Mutating a nanobody against the protein component of ribonuclease P

The target is the ribonuclease P protein component from a Chloroflexota bacterium: MVNTLKTSKDFLEVISKGQKYKNSGLIFYFLKNNSEEFKLGISIKKKTGNAVYRNKLKRQIKNAIKLNLRQLNGFDIVIVNYEERLEPIKYKELILVFEKFFRKVKSF

The starting binder is a 122-residue nanobody: QVQLVESGGGLVQPGGSLRLSCAASGFTISISLIGWYRQAPGKQRELVARFLSESDTKYADSVKGRFTISGDNAKNTVYLQMNSLKPEDTAVYYCNARTARFRGDFDLNEYWGQGTQVTVSS

Co-folded model of the target and the binder:
């Protein structure tokens, strides 16, 4: 199960204190939380596409996260999508972006 | 309507002090990430200080020990106390706010003030 950040303060704390990784129109923030749990917050800017696209991307992000939950335990994570794209990011491309992110978290 | 209004800039001699204010309207600073940035002519805008709470502040290395960021929730205002000012601190100082409303997911927004000039010169 993907636990979620619950408050604006918790979300903004990860942005304020966390490590930052940018790739392919996504910004990943990650912050060690000294627990055995992981928590996720997502923000997909309205300029990136219509509601159908944004909901699809949100689901794809959650699915990509689920593939590597063990590596993310102990971190609070925020993912921001800010880039308007002419064509949707392909799932294969998204998975490669996440693999690079997971390597960043692992080496932290 | 969100608005950030900076004040307190001016001309000061090296070693002097200034206190900048950022008055916010249209959102609440106590649940927002507030920052001061500066931009000197011909240079990129850089972070000076960032405030989320008394226990969550960050300073650029160049200003640590000289500048202090603080908030006043009752006045919805964030301050930057600048002591021991140097000519290198000359810049336009901008207030920045990041807000995150939860409406099924987080609605992250960023706002900038118009800036206030700080000039440190003998």

The site combines a target helix, roughly Ser8 to Lys17, with a neighbouring strand, Gly41 to Ile44. Binder Leu33 in CDR1 and Arg50, Leu52 and Asp56 in CDR2 lie along the helix. In CDR3, binder Ala100, Phe106 and Leu108 gather around target Phe11, while the loop's backbone hydrogen-bonds to the strand. Numbering is sequential along each chain, with no antibody scheme applied. All structures and binding effects here come from computation, and only experiments could confirm them. Each design is compared with the best so far, the reference, which is initially the starting nanobody.

D56Q gives a predicted loss. Binder Asp56 hydrogen-bonds to target Ser16 and rests against Lys17, close to the like charge of Glu13. Glutamine removes that repulsion but trades the Ser16 bond for one to Lys17. Binder Leu52 also shifts from target Leu12 and Glu13 toward Ser16 and Lys17, and this rearrangement may outweigh the electrostatic relief.

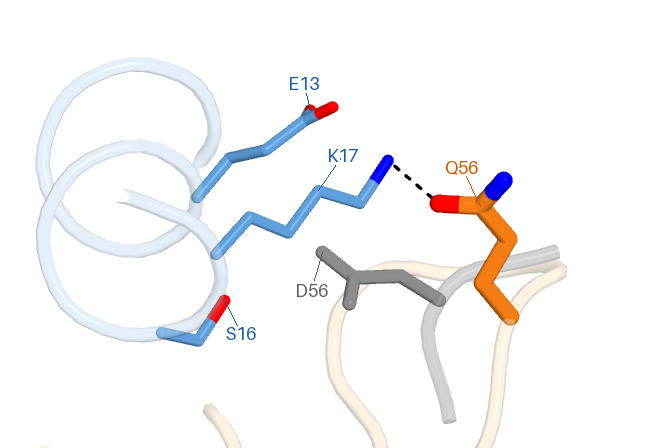
D56Q beside target Glu13, Ser16 and Lys17, with the old side chain gray, the new one orange and target residues blue. In every panel, a dashed line is a polar contact in that particular model; the text follows the consensus of the predictions, so the two can differ.

D56L leaves predicted binding about the same, so the reference stays. Leucine lies against target Glu13 and Lys17 and gives up the hydrogen bond to Ser16, which picks up another from binder Arg50. These changes plausibly cancel.

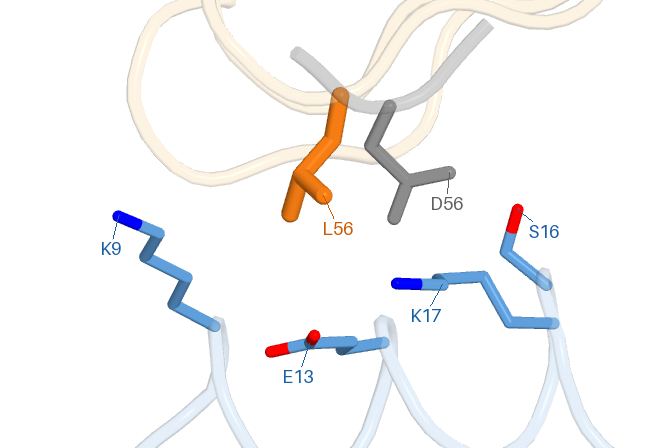
D56L with target Lys9, Glu13, Ser16 and Lys17.

L33I with F102N produces a large predicted loss. In the reference, binder Leu33 sits against target Leu12 and Ser16, while binder Phe102 only grazes target Ser8. The mutant cannot be placed reliably on the target, so there are no new contacts to interpret, and either mutation could be responsible.

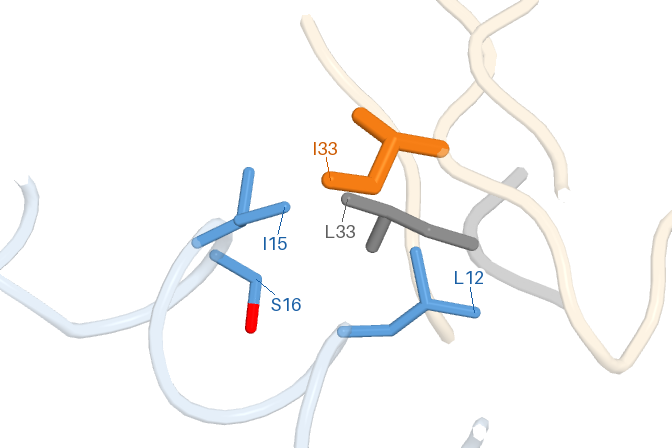
L33I with target Leu12, Ile15 and Ser16.

The D107L design is a poorer predicted binder. Aspartate and leucine alike make only glancing contact with target Ser43. Nearby, binder Leu108 loses its backbone hydrogen bond to target Lys45, while binder Asp105 gains a salt bridge to target Lys58. The mutated residue's own contacts do not explain the loss, which may reflect a shift in the loop.

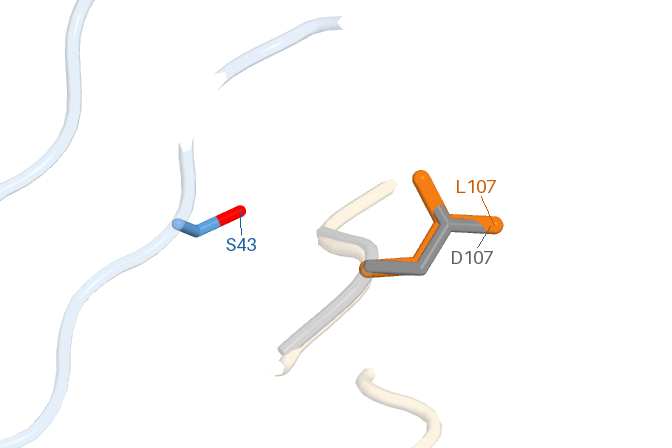
D107L next to target Ser43.

Combining A100D and L108F gives a design that underperforms in silico. Binder Ala100 lies against target Phe11 and Leu12, whereas aspartate offers only a hydrogen bond to Ser8. At binder position 108, phenylalanine keeps target Phe11 but exchanges Ile15 and Val80 for Ser8 and Leu12. Disturbed hydrophobic packing is a likely cost, despite a new salt bridge from binder Asp105 to target Lys46, but the mutations' effects cannot be separated.

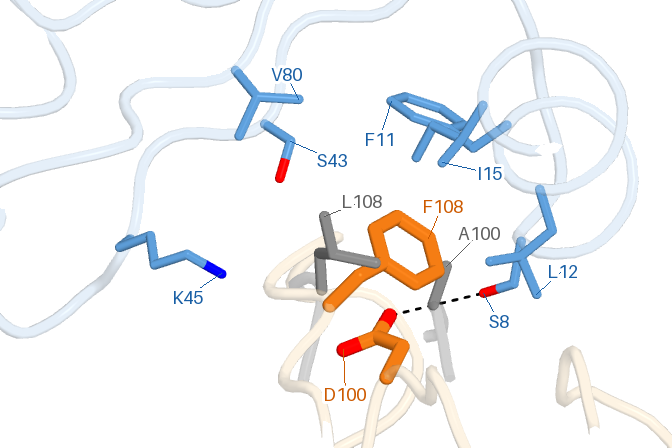
A100D and L108F among target Ser8, Phe11, Leu12, Ile15 and Val80.

L33F alone is a far poorer predicted binder. No credible complex emerges. Leucine fits against target Leu12 and Ser16, and since the earlier isoleucine design also fared badly, this spot may be sensitive to shape as well as bulk.

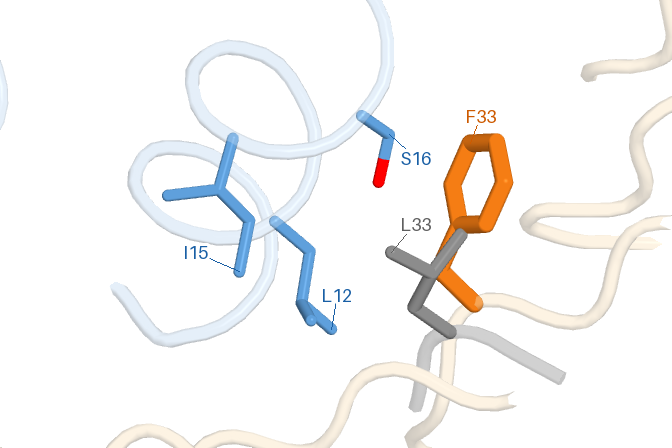
L33F with target Leu12, Ile15 and Ser16.

Pairing L33F with L52H also brings a large predicted loss. This time there is a structure to inspect: binder Phe33 spreads across target Leu12, Glu13, Ser16 and Lys17. Binder His52 gives up leucine's contacts with target Leu12 and Glu13 and merely brushes Lys9. The larger ring may be crowding CDR2 off its part of the helix.

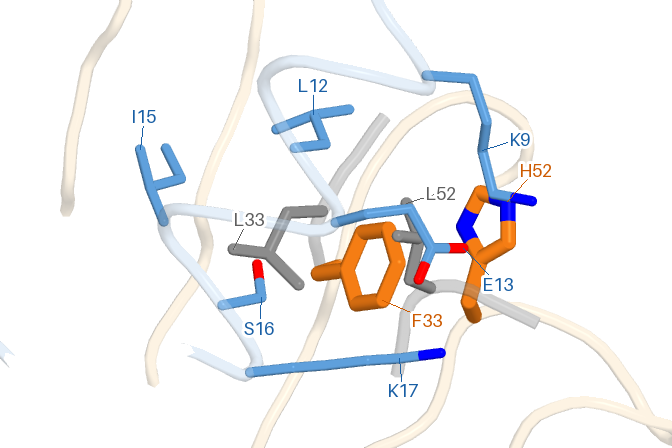
L33F and L52H along target Lys9, Leu12, Glu13, Ser16 and Lys17.

R101L underperforms severely in silico. Binder Arg101 scarcely reaches target Ser8, yet the leucine variant has no dependable bound arrangement. The contacts do not account for this, though arginine might help maintain the shape of CDR3.

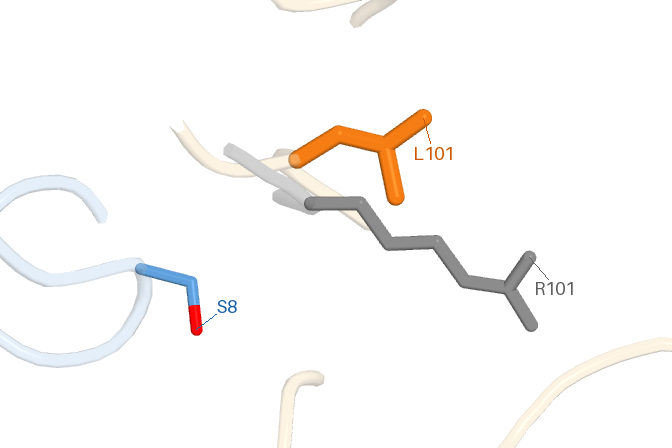
R101L near target Ser8.

F106W yields a predicted gain and becomes the reference. Binder Phe106 contacts target Leu5, Thr7, Phe11 and Gly41. Tryptophan keeps these and extends its packing to Lys6, Ser8, Ile42 and Ser43. The backbone hydrogen bond to target Ile42 goes, the one to Ser43 stays, and binder Asp105 gains a salt bridge to target Lys58. The broader indole ring probably fills the space between helix and strand more completely.

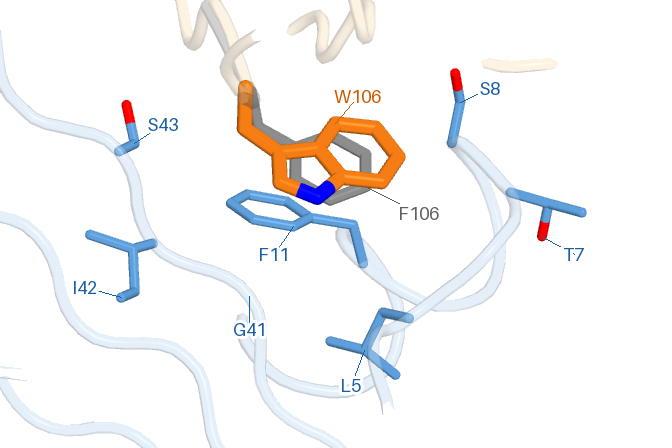
F106W among target Leu5, Thr7, Ser8, Phe11, Gly41, Ile42 and Ser43.

On the Trp106 background, L108R causes a large predicted loss. Binder Leu108 occupies a hydrophobic patch made of target Phe11, Ile15 and Val80. The mutant has no trustworthy placement, but a positive charge would presumably suit neither that patch nor the adjacent target Lys45.

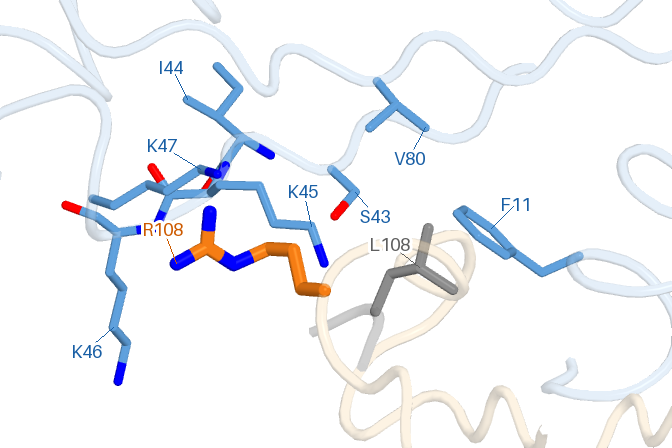
L108R overlaid on the reference pose, with target Phe11, Lys45, Lys46 and Val80.

L52H is roughly neutral in silico and is not kept. Histidine preserves leucine's contacts with target Leu12 and Glu13, and also touches Lys9 and hydrogen-bonds to its backbone, while binder Arg50 loses its packing against target Ser16. This tolerance suggests that L33F was the main problem in the earlier pair, although the background differs.

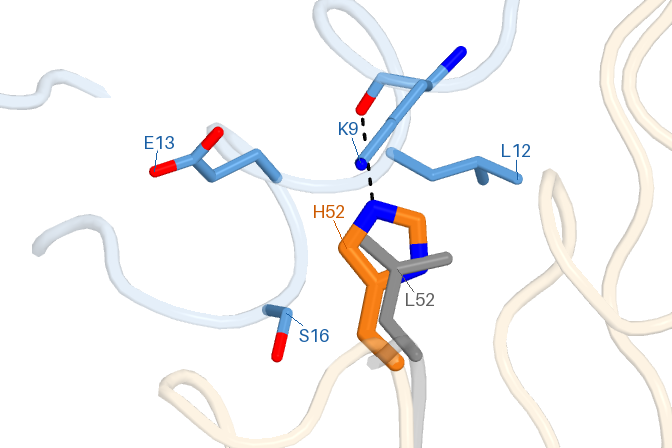
L52H with target Lys9, Leu12, Glu13 and Ser16.

D56N together with W106L makes a poorer predicted binder. Binder Asn56 replaces the repulsion from target Glu13 with a hydrogen bond and keeps the bond to Ser16, which looks favorable. Binder Leu106 retains target Phe11, Ile42 and Ser43 but no longer reaches Gly41 or the stretch from Leu5 to Ser8. The missing ring is the likelier cause, though neither mutation is tested alone.

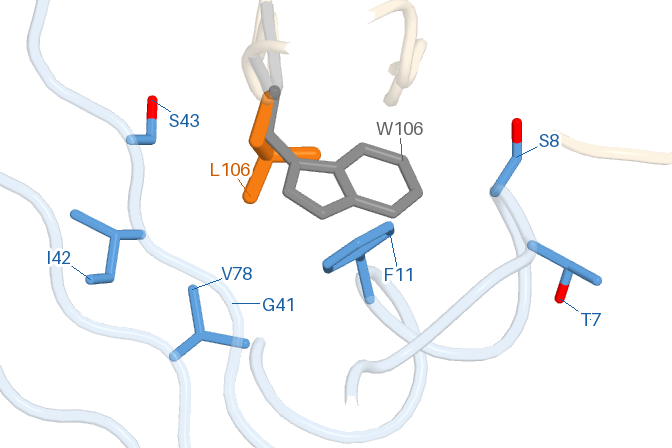
W106L with target Thr7, Ser8, Phe11, Gly41, Ile42 and Ser43.

With S55N and R98E, predicted binding is essentially unchanged, and the reference stands. Binder residue 55 hydrogen-bonds to target Lys17 through its backbone, which either side chain allows. Binder residue 98 only skims target Leu12 and Ile15 as arginine or glutamate, perhaps explaining why the charge reversal is tolerated.

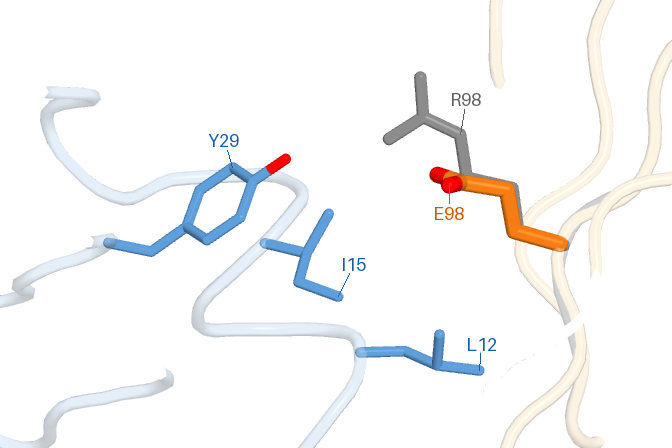
R98E near target Leu12, Ile15 and Tyr29.

The L108P design is a much poorer predicted binder. Its position on the target is unresolved. Proline lacks leucine's reach toward target Phe11, Ile15 and Val80, and it constrains a backbone that hydrogen-bonds to target Lys45 in the reference. Either effect could matter.

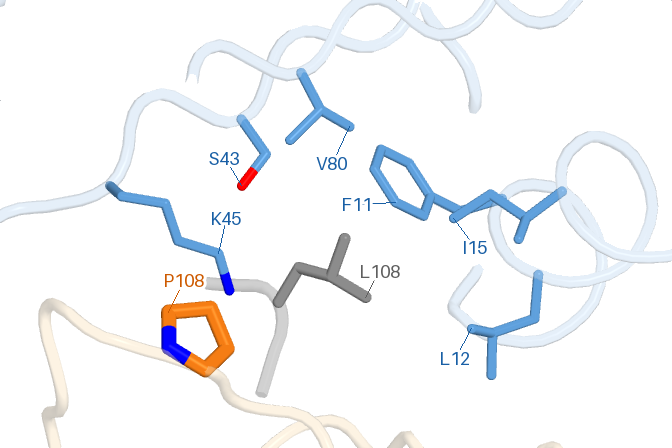
L108P superimposed on the reference pose, with target Phe11, Ile15, Lys45 and Val80.

L52F plus W106L leads to a large predicted loss. Binder Phe52 keeps target Leu12 and Glu13 and adds Lys9, while binder Leu106 again loses target Leu5 through Ser8 and Gly41. Binder Asp56 also loses its bond to target Ser16, and binder Ala100 leaves target Phe11. The drop is steeper than in the other W106L design, so Phe52 may add a cost, or Asn56 may have cushioned that one.

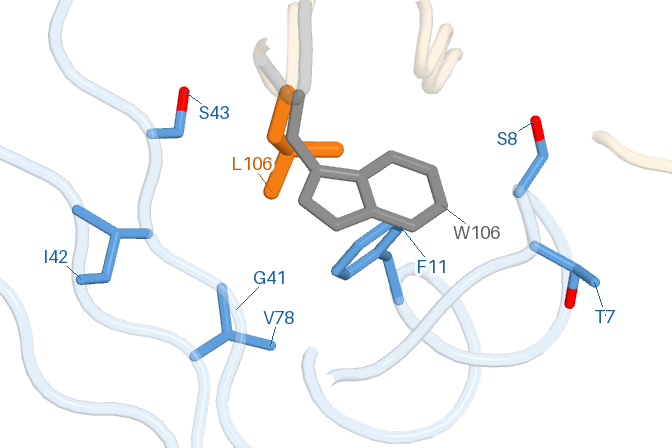
W106L amid target Thr7, Ser8, Phe11, Gly41, Ile42 and Ser43.

D56Q, now in the presence of Trp106, performs on a par with the reference in silico and is not carried forward. Glutamine again swaps the hydrogen bond to target Ser16 for one to Lys17. Here binder Leu52 keeps its contacts, which supports the idea that the earlier loss came from the surrounding rearrangement.

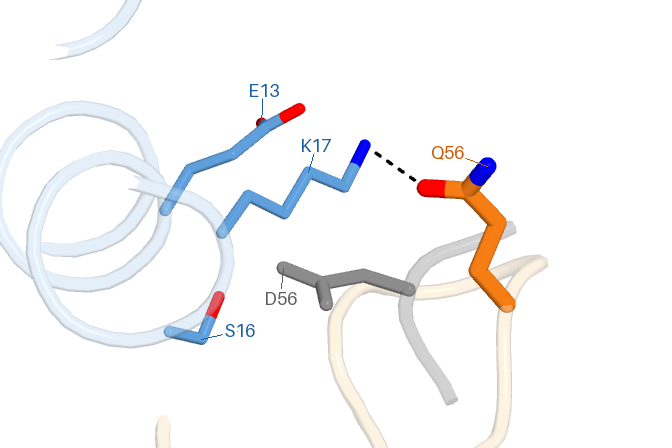
D56Q with target Glu13, Ser16 and Lys17.

W106D underperforms by a wide margin in silico. No reliable complex is obtained. A small charged side chain is unlikely to replace the indole's broad contact with target Phe11 and the strand, and burying it would mean stripping away its water.

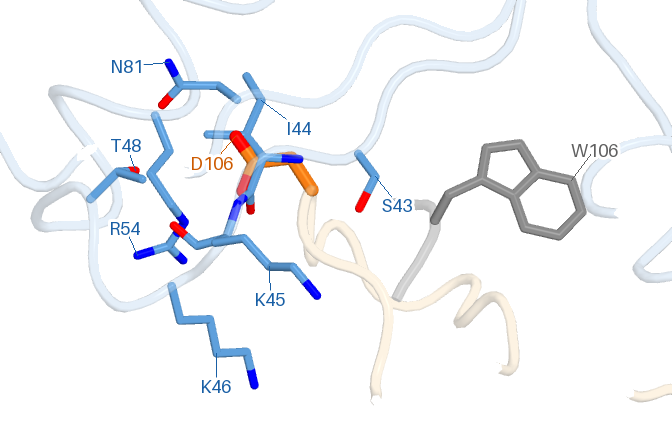
W106D laid onto the reference pose, with target Ser43, Ile44, Lys45 and Arg54.

D56N combined with R98L outperforms the reference in silico, and both mutations are kept. Binder Asn56 hydrogen-bonds to target Glu13 as well as Ser16 and still rests on Lys17, so it removes the like charge while preserving the bond that glutamine and leucine give up. Binder Leu98 settles against target Leu12, which arginine hardly touched. Both changes make chemical sense, but neither is isolated, so the credit belongs to the pair.

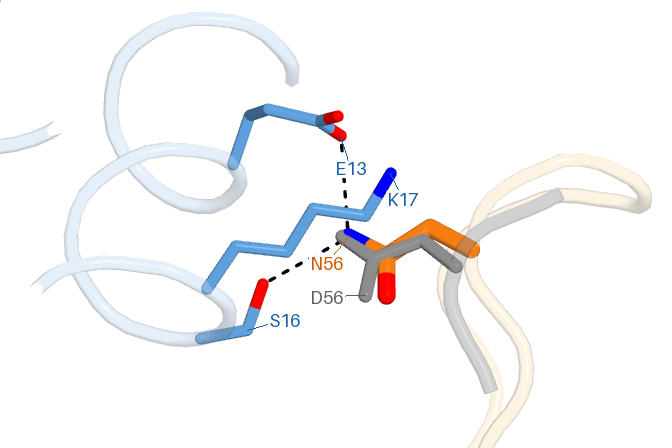
D56N with target Glu13, Ser16 and Lys17.

The best design overall carries D56N, R98L and F106W. It is a better predicted binder than the starting nanobody, with moderate confidence in its modelled interface.

Its sequence is: QVQLVESGGGLVQPGGSLRLSCAASGFTISISLIGWYRQAPGKQRELVARFLSESNTKYADSVKGRFTISGDNAKNTVYLQMNSLKPEDTAVYYCNALTARFRGDWDLNEYWGQGTQVTVSS

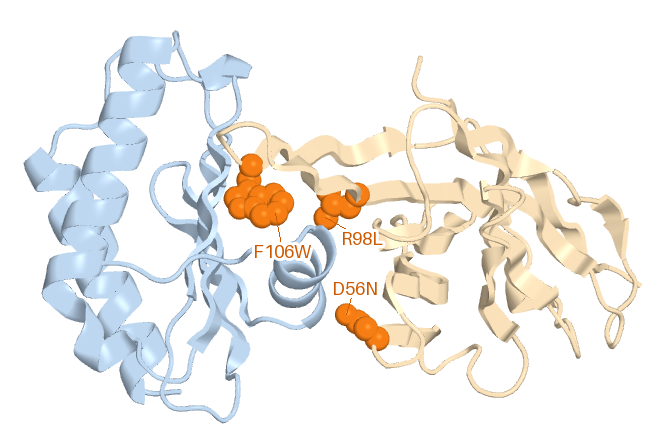
The final complex, with the target pale blue, the binder pale orange and the D56N, R98L and F106W side chains as orange spheres.

The predictions favor a binder whose CDR3 surrounds target Phe11 with hydrophobic side chains while its backbone hydrogen-bonds to target Ser43 and Lys45. The clearest preference is for a large aromatic at binder position 106, with tryptophan ahead of phenylalanine. Leucine suits binder position 108, against target Ile15 and Val80, and alanine appears to suit position 100, although its only replacement came in a pair.

Along the helix, the predictions favor keeping binder Leu33, and they accept leucine or histidine at 52. They also favor binder Asn56, a neutral hydrogen-bonding partner for target Glu13 and Ser16, in combination with binder Leu98 against target Leu12. On the binder, they argue against aspartate at 106, arginine or proline at 108, and phenylalanine at 33, and more tentatively against leucine at 106. They also disfavor leucine in place of binder Arg101 or Asp107, so a loop residue that hardly meets the target is not necessarily free to change.